The target is a DUF2835 family protein from Succinimonas.

Target sequence: MANNILTFSVSLSAEEVLAMYRGDIRRVMVITDNGLRVDINAQHFMNFTTRQGIHGRFRIVLDSNNKLVRMEKIG

Starting antibody Fv, numbered sequentially along each chain: VH: QVQLQQPGAELVQPGTSVRLSCKASGYTITNYFFHWVKQRPGQGLEWIGEILPIFDYINYNEKFKTKATLTVDKSSSTAYMQLSSLTSEDSAVYYCTRRDMSYYGLEYWGQGTLVTVSA VL: DIQMTQSPASLSASVGETVTITCRASGNIAYYLAWYQQKQGKSPQLLVYNNENLADGVPSRFSGSESGTQYSLKINSLQPEDFGSYYCQHHLGGIFTFGSGTKLELK

Folding the sequences together gives this model.
């Protein structure tokens, strides 16, 4: 029943984000605030694209099987 | 709610050009692809190309690279496709669609514009 | 570069039957296979994305699956509204290719 919540910062350039759109970059490795290394499918970041790329603070919610339920931009 | 509005039909003469419109509403268009898809009567779907407004990125199916020109007017939230040097092979329904970035699928479709190239 | 072979081209079935439509890729297309339904005179609608995930609002009688380079759409217990055309579509490296389509007709 309880979901895991992880937070982290991301900074991806416009060039990197375009490569994600093209499928050249499929996964994004992040370091969470509590020190975990998490590989996230790039598709989950795509709604947060700006002209300068993707920059900010994010929250992911994982279910009891560690499957990503959702991603939210929090800052 | 997301909507893509296209005119229903265009009747055009061979050798001319036509510009098809796709007016988007219900979302901010800048960071989403518009895609264009051709369907000849009784036939399957054929991908023409995509445009991503935020990066001014355009990518064409090689088959259509000299036939189609994609543009977007960000101020009116309208994507355009110009088809040049029209022939009877260009008579088809042309759909605009929006790709869902999270899904890698074409989630929202316009109703299509039937282009008829009369002899 | 990647070729998609969709089969069958047409299929007759009765309400309540279970049918399977396949697309075979000439190479690995990973997460980038989608399925669309197109009813007569209407725009296509997304059914399945990323090989196996149902789009929002799609009935659970639809399912996508993969095995190697073969991708399948299964429709359990056909309903009257399921008749129409079905297309697979892949996206890899900036290339989008539709399968040739399957027309599902009422027997």
């Amino acid at each position: 029943m309880a979901n895991n919540i992880l937070t982290f910062s991301v900074s991806l350039s416009a060039e990197e984000v375009l490569a994600m759109y093209r499928g050249d970059i499929r996964r994004v490795m992040v370091i969470t605030d509590n020190g975990l290394r998490v590989d996230i499918n790039a598709q989950h970041f795509m709604n947060f694209t700006t002209r300068q790329g993707i920059h900010g603070r994010f929250r992911i919610v994982l279910d009891s099987n560690n499957k990503l339920v959702r991603m939210e931009k929090i800052g | 709610q997301v909507q893509l509005q296209q005119p229903g039909a265009e009747l055009v003469q061979p050798g001319t050009s036509v510009r098809l419109s796709c007016k988007a509403s219900g979302y901010t268009i800048t960071n989403y692809f518009f895609h264009w898809v051709k369907q000849r009567p009784g036939q399957g779907l054929e991908w023409i190309g995509e445009i991503l407004p935020i990066f001014d990125y355009i990518n064409y199916n090689e088959k259509f690279k000299t036939k189609a020109t994609l543009t977007v007017d960000k101020s009116s939230s309208t994507a355009y496709m110009q088809l040049s040097s029209l022939t009877s092979e260009d008579s088809a329904v042309y759909y605009c669609t929006r790709r869902d970035m999270s899904y890698y699928g074409l989630e929202y479709w316009g109703q299509g514009t039937l282009v008829t190239v009369s002899a | 570069d990647i070729q998609m072979t969709q089969s069958p081209a047409s299929l007759s079935a009765s309400v309540g039957e279970t049918v399977t439509i396949t697309c075979r890729a000439s190479g690995n297309i990973a997460y980038y296979l989608a399925w669309y339904q197109q009813k007569q005179g209407k725009s296509p609608q997304l059914l399945v994305y990323n090989n196996e995930n149902l789009a929002d609002g799609v009935p659970s009688r639809f399912s996508g699956s993969e095995s190697g380079t073969q991708y399948s759409l299964k429709i359990n217990s056909l309903q009257p509204e399921d008749f129409g055309s079905y297309y697979c579509q892949h996206h890899l490296g900036g290339i989008f290719t539709f399968g040739s389509g399957t027309k599902l007709e009422l027997k």

All structures and binding outcomes here are computed, not measured.

## Design 1: VH Y57K

VH Y57, in CDR-H2, rests against target L18. Swapping it for lysine is predicted to diminish binding, and the complex cannot be modelled with confidence. A flexible, charged side chain probably covers leucine less well than a ring does.

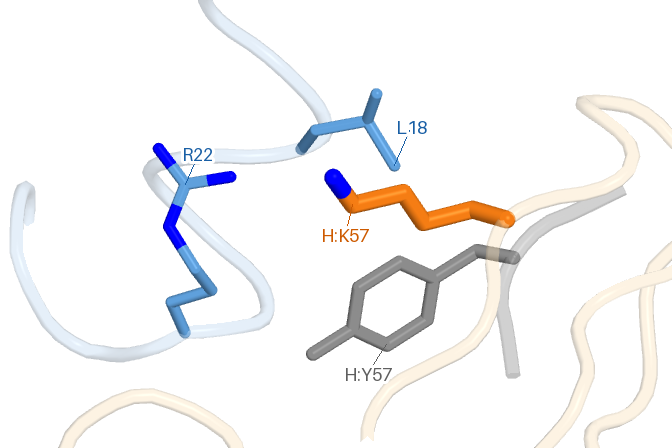
VH Y57K near target L18 and R22, with the old side chain gray, the new one orange and target residues blue. Only one of the repeated predictions is pictured each time, with dashes for its possible hydrogen bonds; only those that persist from model to model count as bonds in the text.

## Design 2: VH I54A, F55Y, S102Y and VL G94Y

In CDR-H2, VH I54 lies along target T49, T50 and R51, while VH F55 touches target A14, V17, L18, T49 and R51. VH S102 and VL G94 graze target Q43 and R22, respectively.

Together, the edits are expected to hurt. No reliable pose emerges, though alanine may give up useful packing.

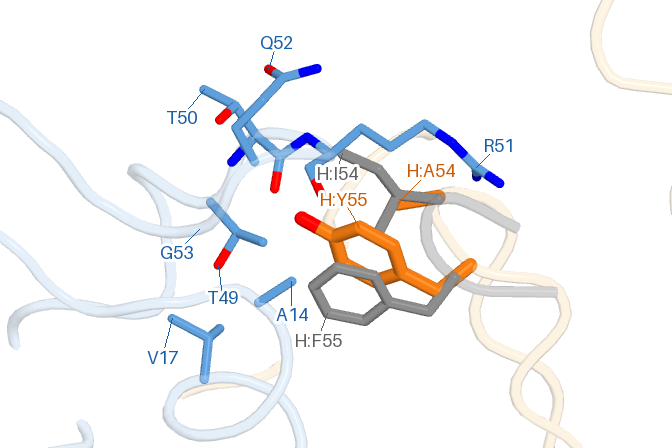
VH F55Y and I54A, overlaid on the earlier pose near target A14, V17 and T49 to G53.

## Design 3: VH Y32N, F55N, D56T and VL H91Y

VH F55 covers a largely hydrophobic patch, and VH D56 forms a salt bridge with target R51. VH Y32 has no steady contact, and VL H91 brushes target Y21.

This set is predicted to diminish binding sharply. The pose is uncertain, but removing both a nonpolar ring and a paired charge is a plausible cause.

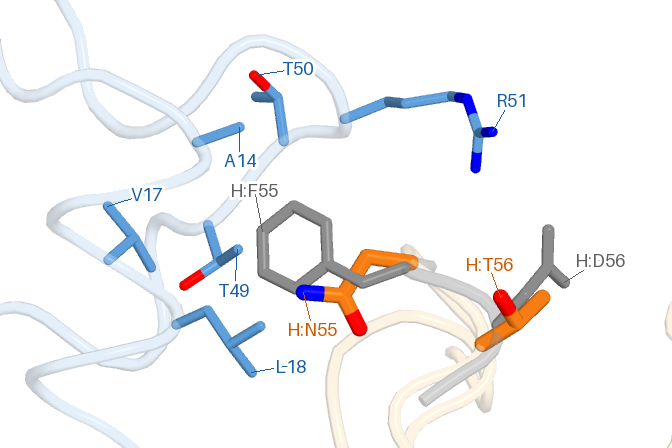
VH F55N and D56T, overlaid on the earlier pose near target V17, L18, T49 and R51.

## Design 4: VH Y57M

Methionine replaces the tyrosine on target L18. The edit is expected to hurt badly and leaves no dependable pose. Methionine is nonpolar, so greasiness alone seems insufficient here.

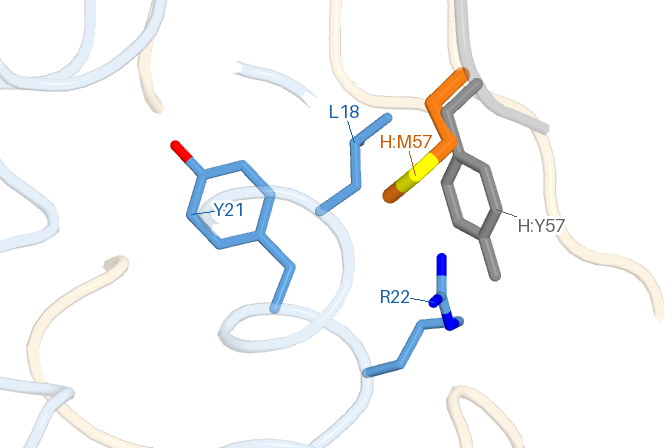
VH Y57M beside target L18, Y21 and R22.

## Design 5: VH I54E

Besides packing against target T49 to R51, VH I54 hydrogen-bonds to that arginine through its own backbone. Glutamate here is predicted to diminish binding. Its contacts are unresolved, but nonpolar packing may matter more than offering the arginine another negative charge.

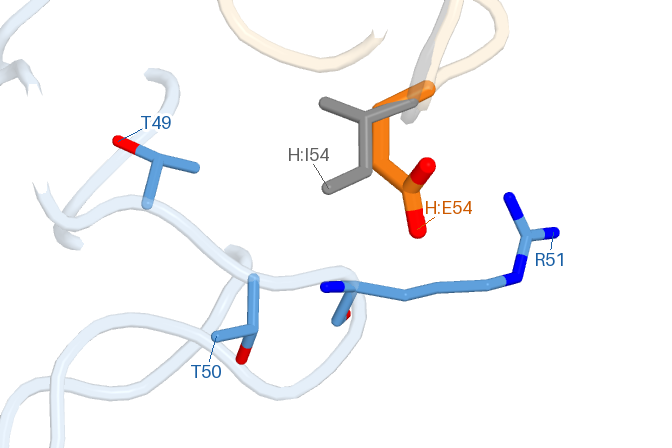
VH I54E, overlaid on the earlier pose near target T49, T50 and R51.

## Design 6: VH Y57I

The ring against target L18 gives way to isoleucine. This is expected to hurt severely. No convincing pose results, perhaps because a short, branched side chain lacks tyrosine's reach.

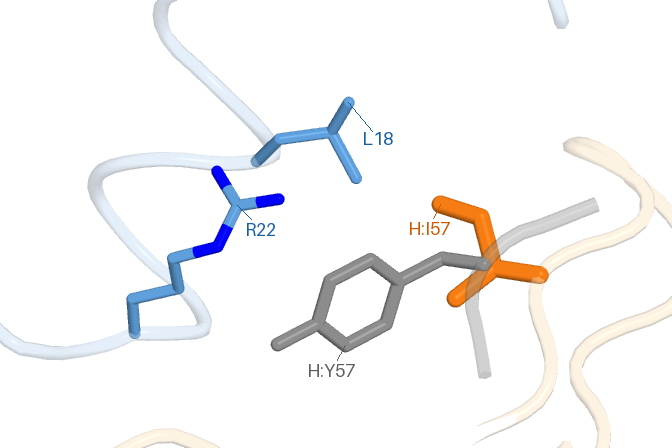
VH Y57I near target L18 and R22.

## Design 7: VH Y57L

Leucine takes the same spot against target L18. It is predicted to diminish binding greatly, again without a trustworthy pose. With four replacements faring worse, the position likely depends on tyrosine's flat ring, its hydroxyl or both.

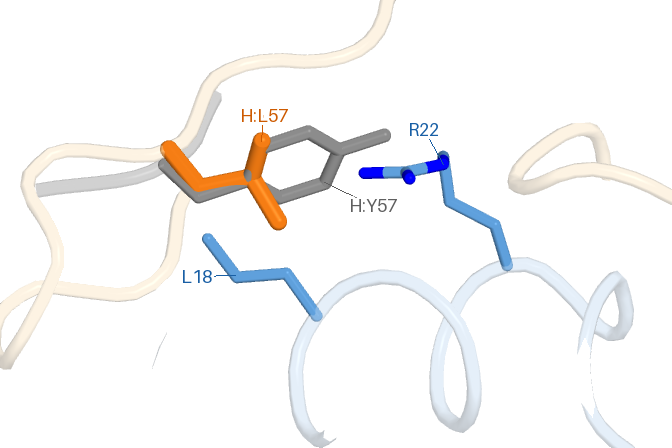
VH Y57L with target L18 and R22.

## Design 8: VH F55W, Y104W and VL Y31F, Y32I

VH F55 sits on the patch around target V17 and L18, and VH Y104 in CDR-H3 skims target M20 and Q43. In CDR-L1, VL Y31 leans on target R26, while VL Y32 grazes target G23 and R26.

The combination is expected to hurt a great deal. Tryptophan may crowd the patch, but with four edits and no firm pose, the cause stays open.

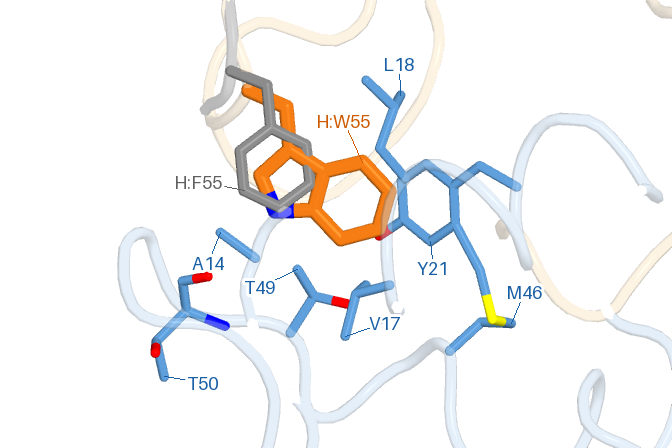
VH F55W, overlaid on the earlier pose near target V17, L18, Y21 and T49.

## Design 9: VH I54L, S102G, Y104K and VL N50D

VH I54 contacts target T49 to R51. VH S102 and Y104 lightly touch target Q43, the tyrosine also brushing target M20. VL N50, in CDR-L2, has no regular partner.

Predicted binding is about the same, so the edits are not kept. Leucine preserves the packing but not the backbone hydrogen bond, glycine still grazes target Q43, and lysine makes no steady contact. VL D50 gains a salt bridge to target R26, and VH Y103 a hydrogen bond to the backbone of target M20. Gains and losses may cancel.

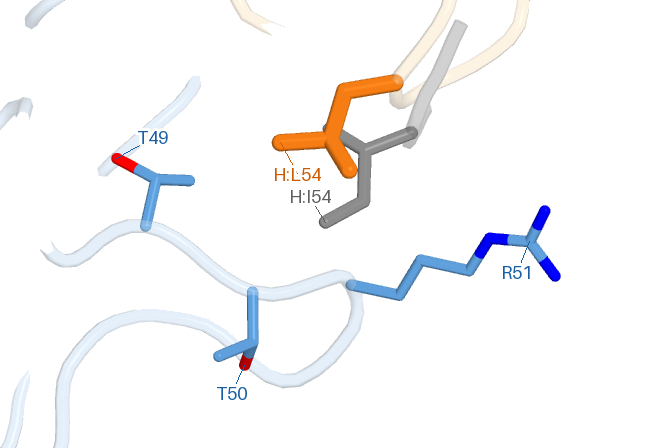
VH I54L against target T49, T50 and R51.

## Design 10: VL G93Q

VL G93, in CDR-L3, only just reaches target R22. Glutamine is expected to make little difference, so the starting Fv remains the working design. The new residue's backbone hydrogen-bonds to target R22, apparently for little net gain.

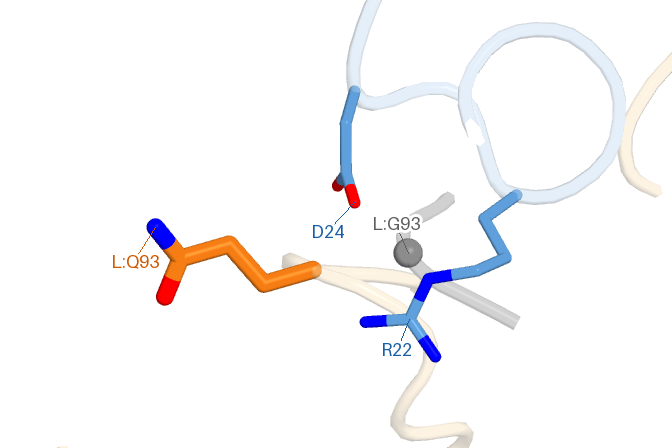
VL G93Q near target R22 and D24.

## Design 11: VH I54F and VL A30G, Y31F, G94S

VH I54 lies on target T49 to R51. VL Y31 rests on target R26, which VL A30 brushes, and VL G94 grazes target R22.

These edits are predicted to diminish binding. Phenylalanine may be too bulky at VH 54, but the pose is unreliable and no single edit can be blamed.

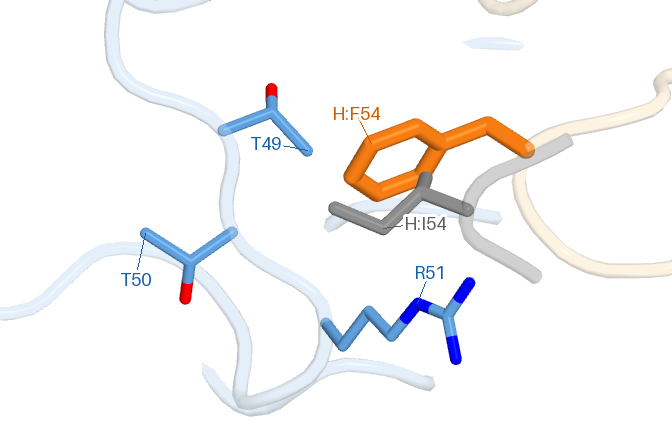
VH I54F beside target T49, T50 and R51.

## Design 12: VH M101F

VH M101, in CDR-H3, nestles against target Y21 and M46. Phenylalanine is predicted to boost binding, and this becomes the working design. The ring keeps both contacts and adds target Q43, probably because its broad, rigid face fills the site more fully.

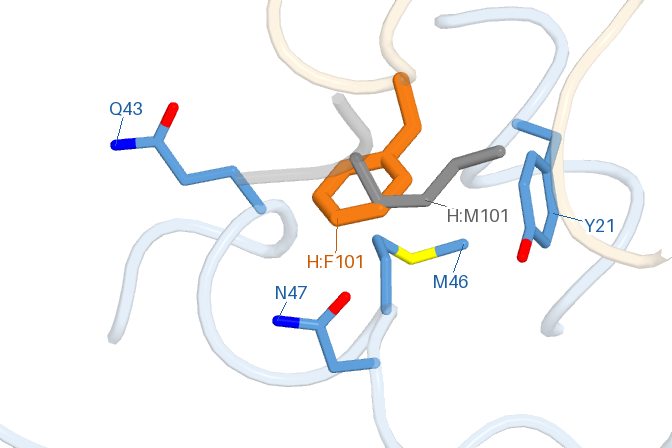
VH M101F among target Y21, Q43, M46 and N47.

## Design 13: VH N31Q, F55L, R99Y, Y104R

In the working design, the backbone of VH N31 in CDR-H1 hydrogen-bonds to target Y21, whose own backbone accepts a bond from VH R99. VH F55 covers its earlier patch plus target Y21, and VH Y104 rests on target G23.

The set is expected to help, and all four edits carry forward. VH Q31 touches target Y21 and hydrogen-bonds to target N47, while VH L55 retains target V17, L18 and T49. VH Y99 and R104 lie against target R22 and G23, respectively, and bond to their backbones. VH R104 also meets target R26 despite their like charges.

Elsewhere, VH F33 gains target L18 and R22, VH E50 forms a salt bridge with target R22, and VH I54 loses its packing with target T50 and R51. A closer grip around target R22 may explain the gain, though no edit is isolated.

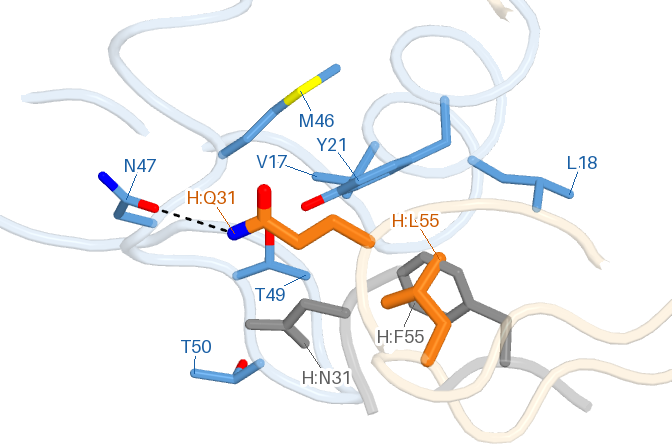
VH F55L and N31Q near target V17, L18, Y21, N47 and T49.

## Design 14: VH R104K

VH R104 touches target G23 and R26 and bonds to the glycine's backbone. Lysine keeps the charge but is expected to hurt. It holds on to target G23 but not R26, which also loses its hydrogen bonds with the backbones of VH F101 and S102. The binder's arginine may help position target R26 against the loop.

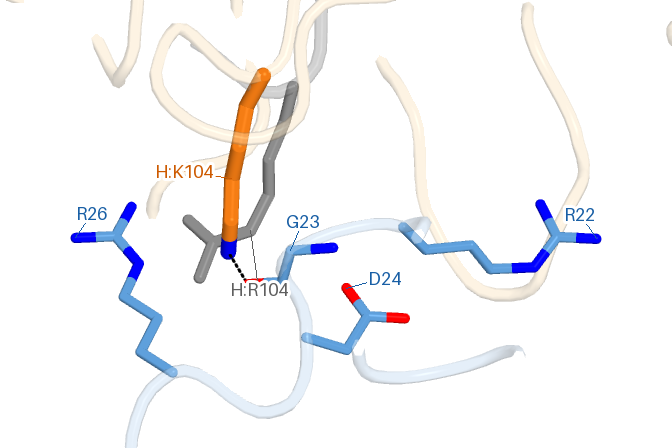
VH R104K near target R22, G23, D24 and R26.

## Design 15: VL G94H

VL G94 makes only glancing contact with target R22. Histidine is predicted to boost binding and joins the working design. It settles against that arginine, likely supplying surface that glycine lacks. This apparently outweighs losing the VH E50 salt bridge and the packing of VH F33 and R104 with target L18 and G23, respectively.

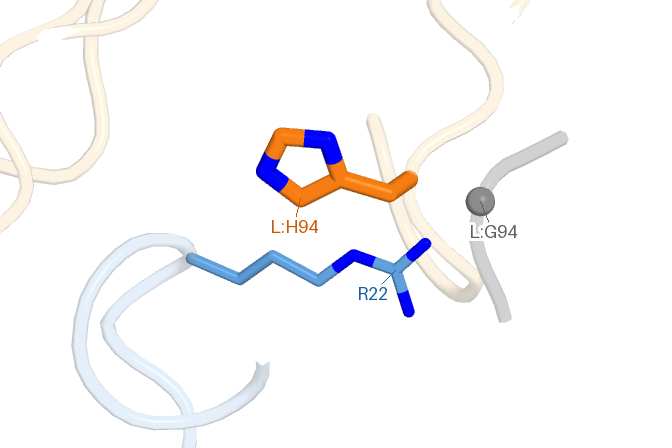
VL G94H beside target R22.

## Design 16: VH D100S

VH D100, in CDR-H3, has no lasting contact with the target. Serine is predicted to diminish binding steeply. It has no steady partner either, so contacts do not explain the result. The aspartate may support the loop's shape.

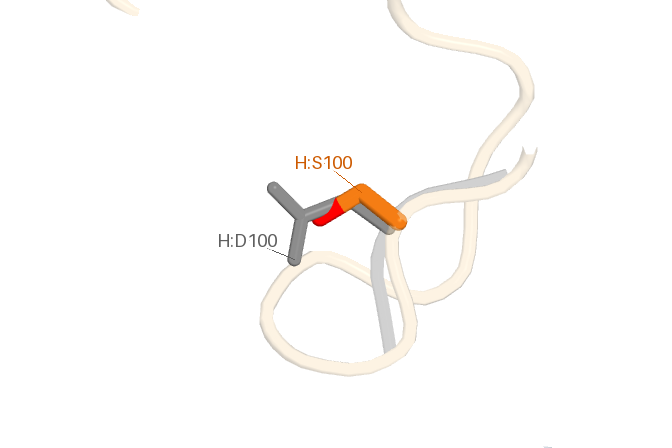
VH D100S, with no target residue close enough to draw.

## The final design

Design 15 is the best overall, carrying VH N31Q, F55L, R99Y, M101F and Y104R with VL G94H. It is predicted to bind far better than the starting Fv, and its modelled interface is moderately confident.

Final sequence: VH: QVQLQQPGAELVQPGTSVRLSCKASGYTITQYFFHWVKQRPGQGLEWIGEILPILDYINYNEKFKTKATLTVDKSSSTAYMQLSSLTSEDSAVYYCTRYDFSYRGLEYWGQGTLVTVSA VL: DIQMTQSPASLSASVGETVTITCRASGNIAYYLAWYQQKQGKSPQLLVYNNENLADGVPSRFSGSESGTQYSLKINSLQPEDFGSYYCQHHLGHIFTFGSGTKLELK

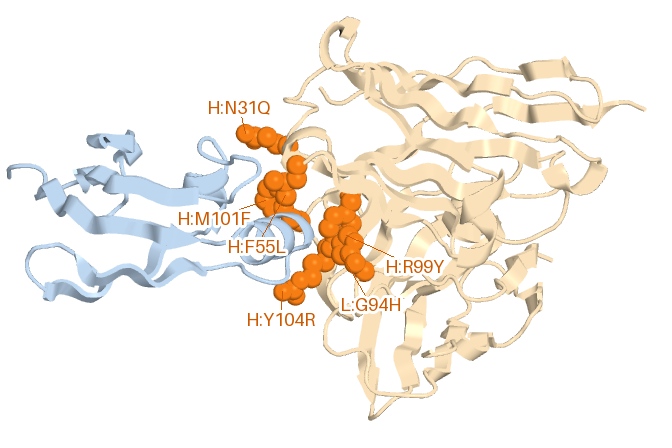
The final complex, with the target pale blue, the binder pale orange and side chains that differ from the start as orange spheres.

## What this target wants

The predictions favor nonpolar cover for target Y21, supplied by VH F33, L52, I54 and F101, with phenylalanine preferred over methionine at VH 101. Nearby, they favor tyrosine at VH 57, which touches target L18 and, in the final model, hydrogen-bonds to target R22. Medium-sized hydrophobic side chains suit VH 54 and 55, next to the salt bridge from VH D56 to target R51.

Around target R22, rings are favored: VH F33, VH Y99 and VL H94. Arginine beats lysine at VH 104, beside target R26. Hydrogen bonds from VH Q31 to target N47 and from VL Y32 to target D24 round out the interface, though neither is tested alone.

The predictions argue against aliphatic residues or lysine at VH 57, glutamate at VH 54 and serine in place of VH D100. Larger or more polar residues at VH 55 also look risky, although that evidence comes only from combined edits.